Q: What are the target and the starting binder?

A: The target is dihydroneopterin 2',3'-cyclic phosphate phosphodiesterase, or possibly one domain of it: MIEKYDVVNCFSELTWIQDKNLRNKVVNVWKIAADRGKWQRLQEIPFTLIFKNSGLLVEHTKRITTLVRNVGNTRDEPLNKDHLIAGALLHDVGKLLEYEMKDGKIVKSKFGEKMRHPAAGAQLAEECLLPAEVVHIIAAHSHEGDTMNRSPEAIIIHHCDFIDFEIKKALNK

The starting design is a 64-residue minibinder: MLTPEERERTERAARAVYSANRDLSGILEENKGQPDSPKNKTVKEIMEILLEVQIDLHALLQQN

Structure prediction before any mutation:
């Protein structure tokens, strides 16, 4: 069973969130998602089911959180750095509901057949009282956000997420 | 900035805190039929303190 101390152990990037209350909510979203998805280890969840050997969700999340931070640091516009890191850490958390372990294999869950991870993750973040700006990042980070007015933070996370996905897809042979 | 020896000590401390929290969670699992007992409330409070310590040790490891 995954506990909050497992989440903290996995994501050293949590230290990049300065607001302790926000950081605790990010940990809580991961804990609740893991409970609802009945995951035993964070390191068993795949990045994507679109292709085999896509790697781990945790490693994807860590890569894009670093990338998002770096991109944010190049900008002169007033960006909320805490929201960038929280949004990056949470953007794919809905995959813990979208996927399930069934008979030793990871498949799309019945819940995932009805709700994709941007919506599922955003709903969970809202339940955990994350700021509306972070909820928006999660909801808008994938193609669903193409019909929304993405905030500057959501734009950064959207593009950083697709950079990582497209590189992994291009090198998948 | 931590020296190599200081980094090693801090990493050991972080692992010890993680392990302590895991042991305490075992008490809650053994007593999940009584989740609001005074013992379980105290264990939960200690676990929240250790979680903050775990984060602070990670922050120390990231200082240049």
């Amino acid at each position: 069973m995954i506990e909050k101390y497992d989440v903290v152990n996995c994501f050293s990037e949590l230290t990049w969130i300065q607001d302790k209350n926000l950081r605790n909510k990010v940990v809580n979203v991961w804990k609740i998602a893991a409970d609802r998805g009945k995951w035993q280890r964070l390191q068993e969840i795949p990045f994507t089911l679109i292709f085999k050997n896509s790697g781990l969700l945790v490693e994807h999340t860590k890569r894009i959180t670093t990338l998002v931070r770096n991109v944010g640091n190049t900008r002169d516009e007033p960006l909320n750095k805490d929201h960038l890191i929280a949004g990056a850490l949470l953007h794919d958390v809905g995959k813990l509901l979208e996927y399930e372990m069934k008979d030793g294999k990871i498949v799309k869950s019945k819940f995932g057949e009805k709700m994709r991870h941007p919506a599922a993750g955003a709903q969970l973040a809202e339940e955990c009282l994350l700021p509306a700006e972070v909820v928006h990042i999660i909801a808008a980070h994938s193609h669903e956000g193409d019909t929304m007015n993405r905030s500057p933070e959501a734009i950064i996370i959207h593009h950083c997420d697709f950079i990582d996905f497209e590189i992994k897809k291009a090198l998948n042979k | 900035m931590l020296t190599p020896e200081e980094r090693e000590r801090t990493e050991r401390a972080a692992r010890a805190v993680y392990s302590a929290n895991r042991d305490l969670s075992g008490i809650l699992e053994e007593n999940k039929g009584q989740p609001d007992s005074p013992k379980n409330k105290t264990v939960k409070e200690i676990m929240e303190i250790l979680l903050e310590v775990q984060i602070d040790l990670h922050a120390l490891l990231q200082q240049n």

Q: Where do they meet?

A: At a mostly helical site near the target's N-terminus, spanning E3 to V27. The binder's first helix brings Y18, N21, R22 and S25 against target Y5. Its second helix runs from M47, also on Y5, through L51, Q54, I55 and H58 around target V8, to A59 and Q62 near target T15. Every structure and binding effect described here is computed, not measured.

Q: What does I55F do to the starting design?

A: It is expected to enhance affinity. On the second helix, I55 lies against target V8 and R23; phenylalanine keeps both and also reaches L14. The larger ring probably covers this nonpolar patch more fully. Although binder Q62 gives up hydrogen bonds to target T15 and the S12 backbone, this variant becomes the current lead.

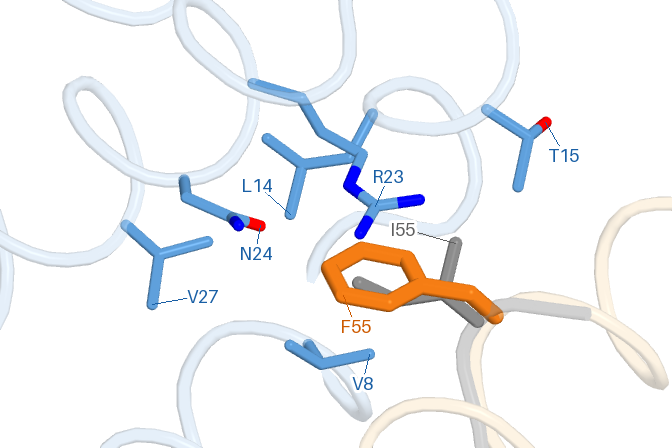
I55F beside target V8, L14, T15, R23, N24 and V27, with the old side chain gray, the new one orange and target residues blue. The close-ups each come from a single predicted structure, whose polar contacts are dashed; the text counts only contacts that most of the models share.

Q: How about R22K, on the first helix?

A: Predicted affinity is essentially unchanged. Arginine and lysine both offer a long, positively charged side chain, and each rests against target Y5. The current lead keeps R22.

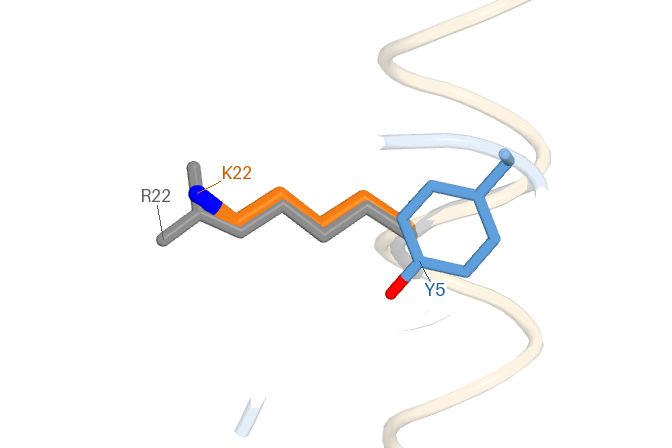
R22K next to target Y5.

Q: And N21Q together with R22K?

A: That pair comes out ahead in the prediction. Both positions touch target Y5 before and after, while binder H58 loses a hydrogen bond to the target's V8 backbone. Since R22K alone makes little difference, N21Q is the likely contributor, at least alongside K22. Its extra methylene may fit the ring better, though the contacts do not show why it helps. Both mutations join the current lead.

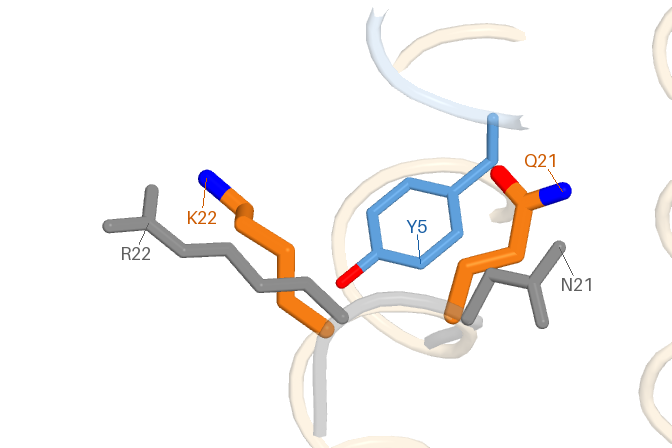
N21Q and R22K around target Y5.

Q: What happens with Q21L and F55M?

A: They give a predicted loss. Leucine still meets target Y5 but lacks glutamine's polar amide. Methionine keeps target V8, L14 and R23 and adds T15, yet replaces a rigid ring with a flexible chain. The salt bridge from binder E52 to target R23 also disappears. Either mutation could be responsible, and neither is kept.

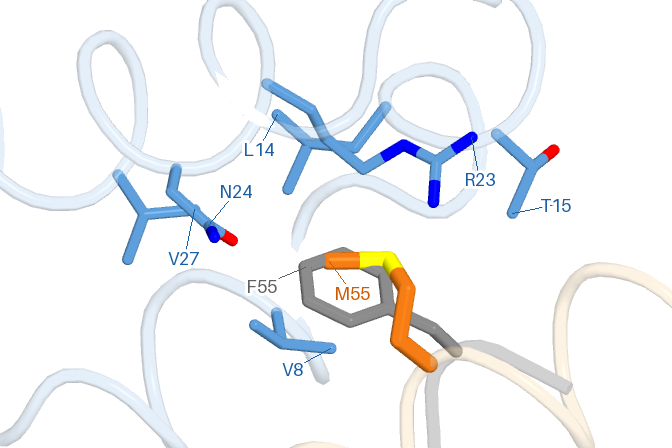
F55M among target V8, L14, T15, R23, N24 and V27.

Q: What about L51R with E52S, on the second helix?

A: The predicted loss is large. L51 sits against target Y5 and V8; arginine retains only V8 and brings a positive charge close to target K4. Serine at 52 gives up the salt bridge to target R23, and binder Q54 loses its packing and backbone hydrogen bond with Y5. Charge repulsion and the missing bridge could both matter, so the current lead retains L51 and E52.

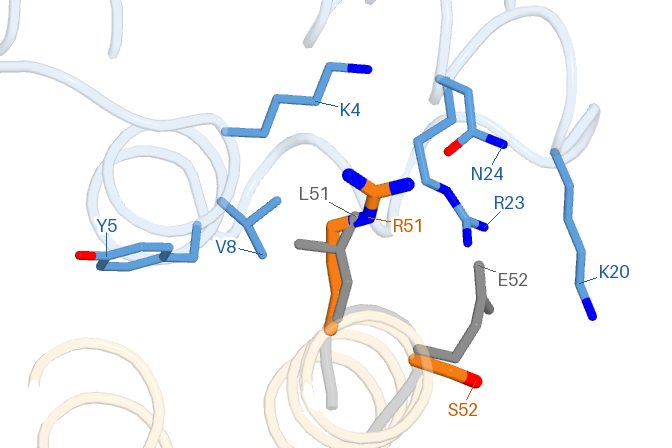
L51R and E52S with target K4, Y5, V8, K20, R23 and N24.

Q: How does M47S fare?

A: It is about level with the current lead in the prediction. Methionine, earlier on the same helix, touches target Y5, whereas the short serine makes no lasting contact. That suggests this contact contributes little, perhaps because other binder residues already surround the ring. M47 stays.

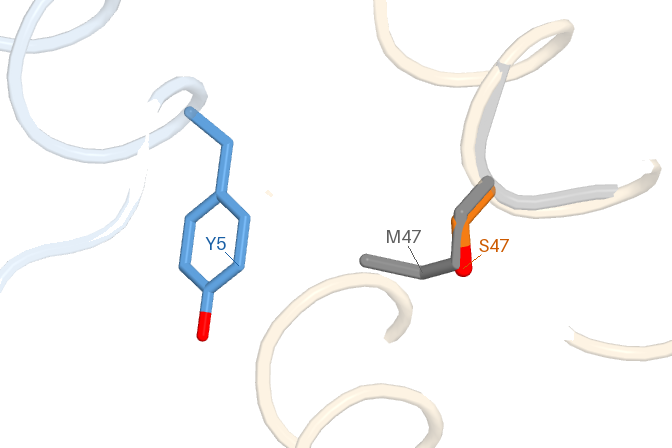
M47S near target Y5.

Q: And A59N, toward the end of that helix?

A: No real change in affinity is expected. Alanine and asparagine both lie against target T15, and the added amide finds no steady hydrogen bond to the target. The mutation is not carried forward.

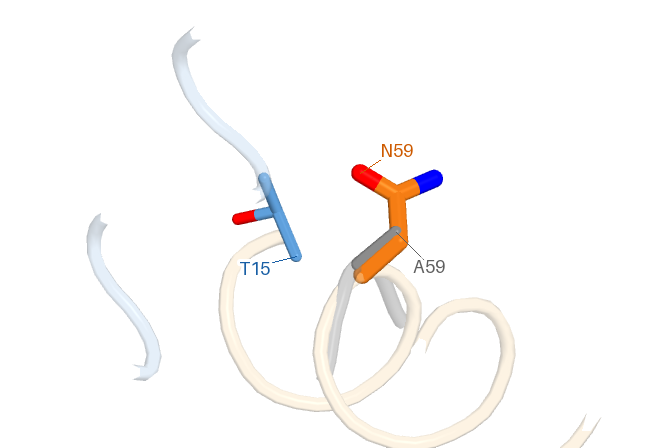
A59N beside target T15.

Q: What comes of N40S with H58L?

A: The prediction is roughly a tie. Position 40, on the second helix, has no stable target contact with either side chain. H58 touches target V8 and S12, while leucine touches only V8. A more nonpolar contact might offset the narrower reach, but the current lead stays as it is.

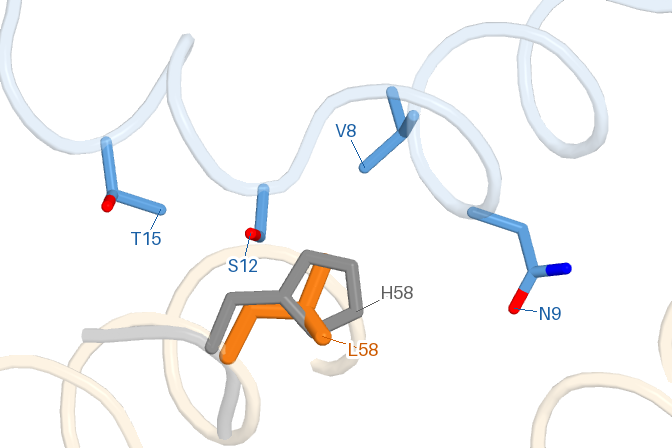
H58L with target V8, N9, S12 and T15.

Q: What does L51V do?

A: It is expected to reduce affinity. Leucine spans target Y5 and V8, but the shorter valine reaches only Y5. Being nonpolar is apparently not enough here: the side chain also seems to need the length to bridge both residues. L51 remains.

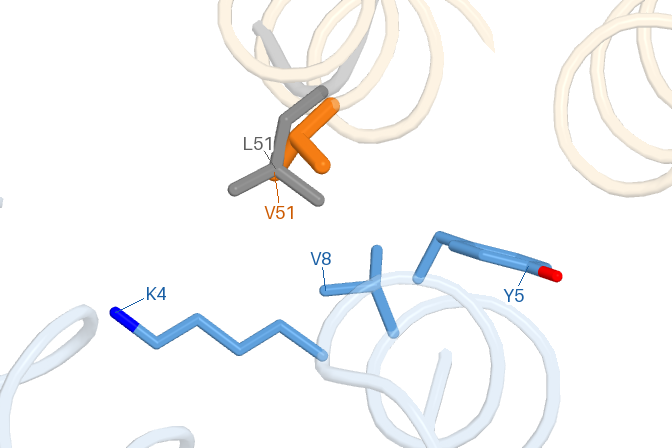
L51V with target K4, Y5 and V8.

Q: How about A14Y together with H58I?

A: This is a predicted gain. On the first helix, A14 has no steady target contact, whereas tyrosine reaches out to hydrogen-bond with target N9. Isoleucine at 58 keeps target V8 and S12 and adds T15. Elsewhere, binder Y18 stops packing against target D6, and binder Q62 loses a hydrogen bond to S12. The new polar link and the broader packing may both help, but their shares cannot be separated. The current lead takes both mutations.

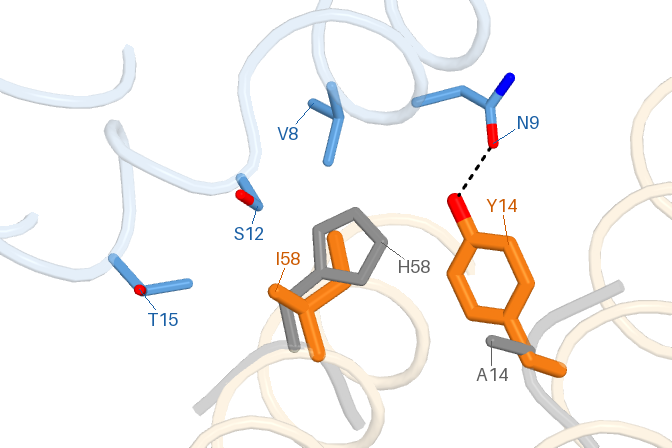
A14Y and H58I with target V8, N9, S12 and T15.

Q: What is the effect of Y14F with M47V?

A: This variant comes out far behind in the prediction. It cannot be placed reliably on the target, so its contacts are unknown. In the current lead, Y14 hydrogen-bonds to target N9 and M47 touches target Y5. Phenylalanine lacks tyrosine's hydroxyl, and the earlier tolerance of M47S casts some suspicion on Y14F. However, valine branches near the backbone and suits helices less well than methionine, so it may share the blame. Neither is adopted.

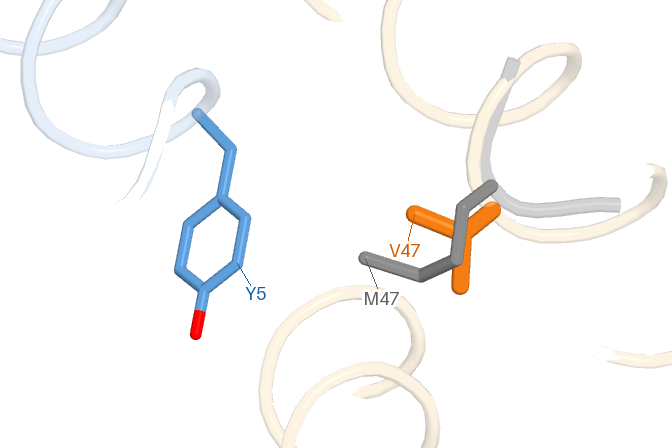
M47V near target Y5, with the variant laid onto the earlier design's pose.

Q: And F55W?

A: Affinity is predicted to fall. Tryptophan keeps target V8, L14 and R23 and extends to T15 and V27, while binder Q62 gains packing on T15. But binder L51 loses target K4 and V8, and the E52 salt bridge to target R23 breaks. The bulkier ring may gain its reach by disturbing the fit of its neighbors. F55 stays.

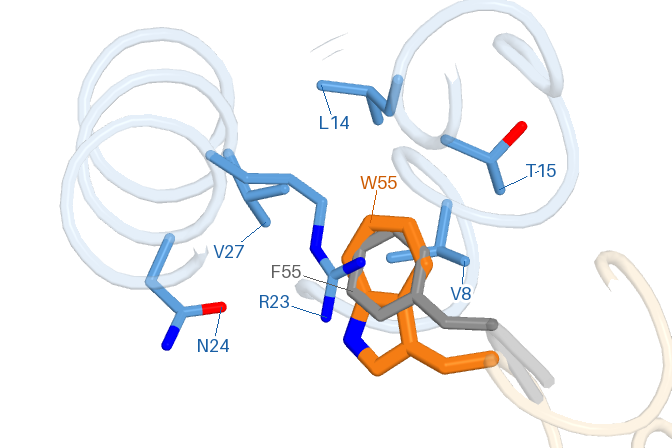
F55W among target V8, L14, T15, R23, N24 and V27.

Q: What about Q21I?

A: It comes out behind in the prediction. Isoleucine touches target Y5 as glutamine does, but binder M47 loses Y5 and binder L51 loses target K4 and V8. A side chain branched close to the backbone may shift how both helices sit around Y5. The current lead keeps Q21.

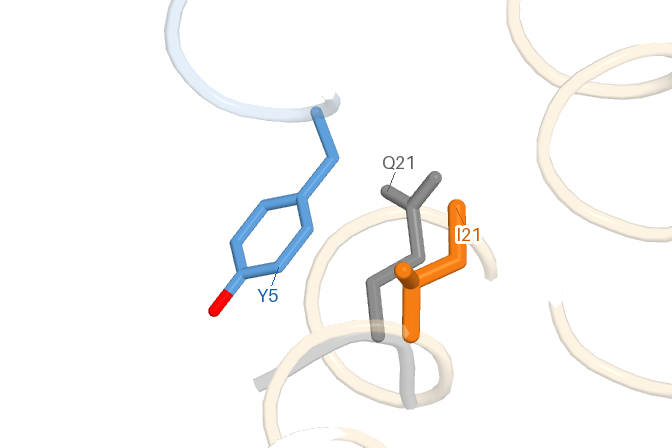
Q21I against target Y5.

Q: How do Y18E and A59Q fare?

A: Together they are expected to reduce affinity. Y18, on the first helix, packs against target Y5 and N9 and hydrogen-bonds to D6. Glutamate only grazes N9 and brings a negative charge to the neighborhood of the acidic D6. Position 59 just brushes target T15 with either side chain, and binder S25 gains a hydrogen bond to target E3. The contacts point toward the missing tyrosine, though it is not tested alone. Both mutations are dropped.

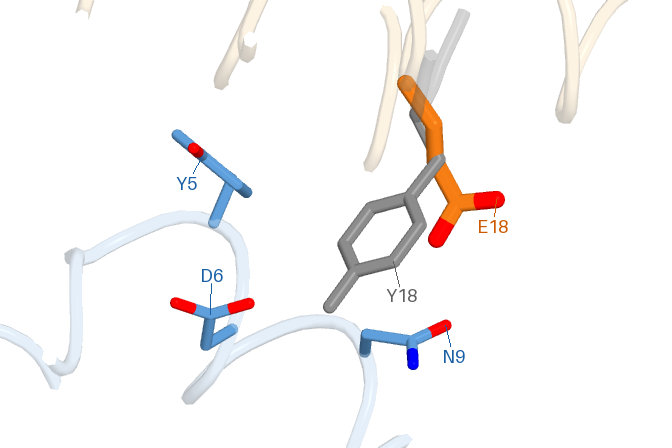
Y18E with target Y5, D6 and N9.

Q: What does Y14L with Q21F do?

A: It brings a large predicted loss. Leucine at 14 cannot make the hydrogen bond to target N9 and has no steady target contact. Phenylalanine at 21 still meets target Y5, but binder S25 no longer does, possibly because of the added bulk. Either change could contribute, and the current lead is unaltered.

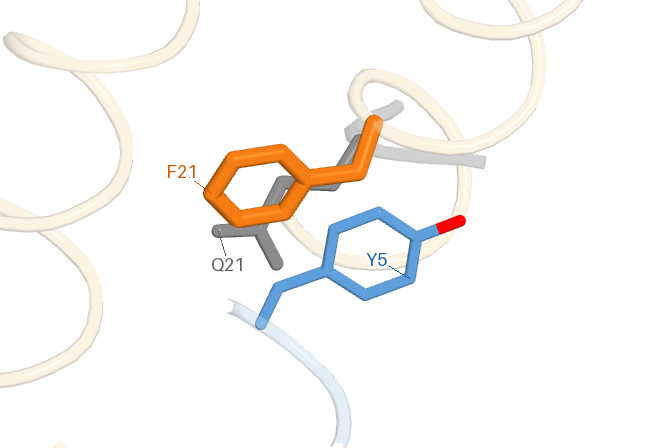
Q21F against target Y5.

Q: And Q54N with F55H?

A: Predicted affinity drops sharply. Q54, on the second helix, packs against target Y5 and V8 and hydrogen-bonds to the Y5 backbone. The shorter asparagine loses that bond and makes only glancing contact. Histidine at 55 retains target V8, L14 and R23, but its smaller, more polar ring may suit the patch less well. Binder A59 gains packing on target T15, evidently without making up the difference. Neither mutation is isolated, and neither is kept.

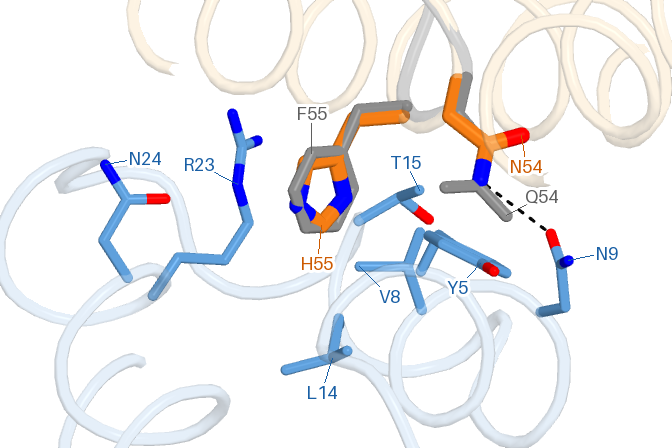
Q54N and F55H with target Y5, V8, N9, L14, T15, R23 and N24.

Q: Which design is best overall?

A: The one carrying A14Y, N21Q, R22K, I55F and H58I. It comes out far ahead of the start in the prediction, with a confidently modelled interface: MLTPEERERTERAYRAVYSAQKDLSGILEENKGQPDSPKNKTVKEIMEILLEVQFDLIALLQQN

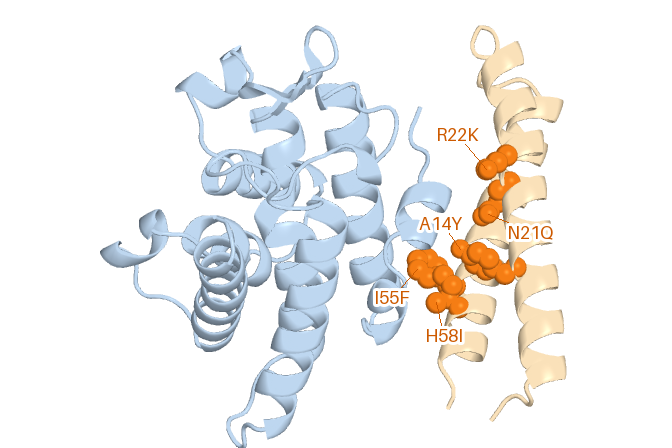
The final complex, with the target pale blue, the binder pale orange and side chains that differ from the start as orange spheres.

Q: What does this target want from a binder?

A: The predictions favor well-fitted packing around target Y5 and V8, flanked by polar links. On the binder's second helix, that means leucine at 51 to span both residues and phenylalanine at 55 to cover target V8, L14 and R23. On the first helix, glutamine at 21 is preferred against Y5.

With less certainty, because they change only in pairs, the predictions also favor binder Y14 bonding to target N9, Y18 covering Y5 and bonding to D6, E52 pairing with R23, Q54 reaching the Y5 backbone, and I58 lying across V8, S12 and T15. Binder positions 22, 40, 47 and 59 look more forgiving, at least toward lysine, serine, serine and asparagine respectively.

The predictions argue against valine at 51, isoleucine at 21 and tryptophan at 55. The paired variants also caution against positive charge near target K4, shortening Q54, other nonpolar residues at 21 and removing either tyrosine's hydrogen bond. Touching more of the target is not enough if it unsettles the neighboring contacts.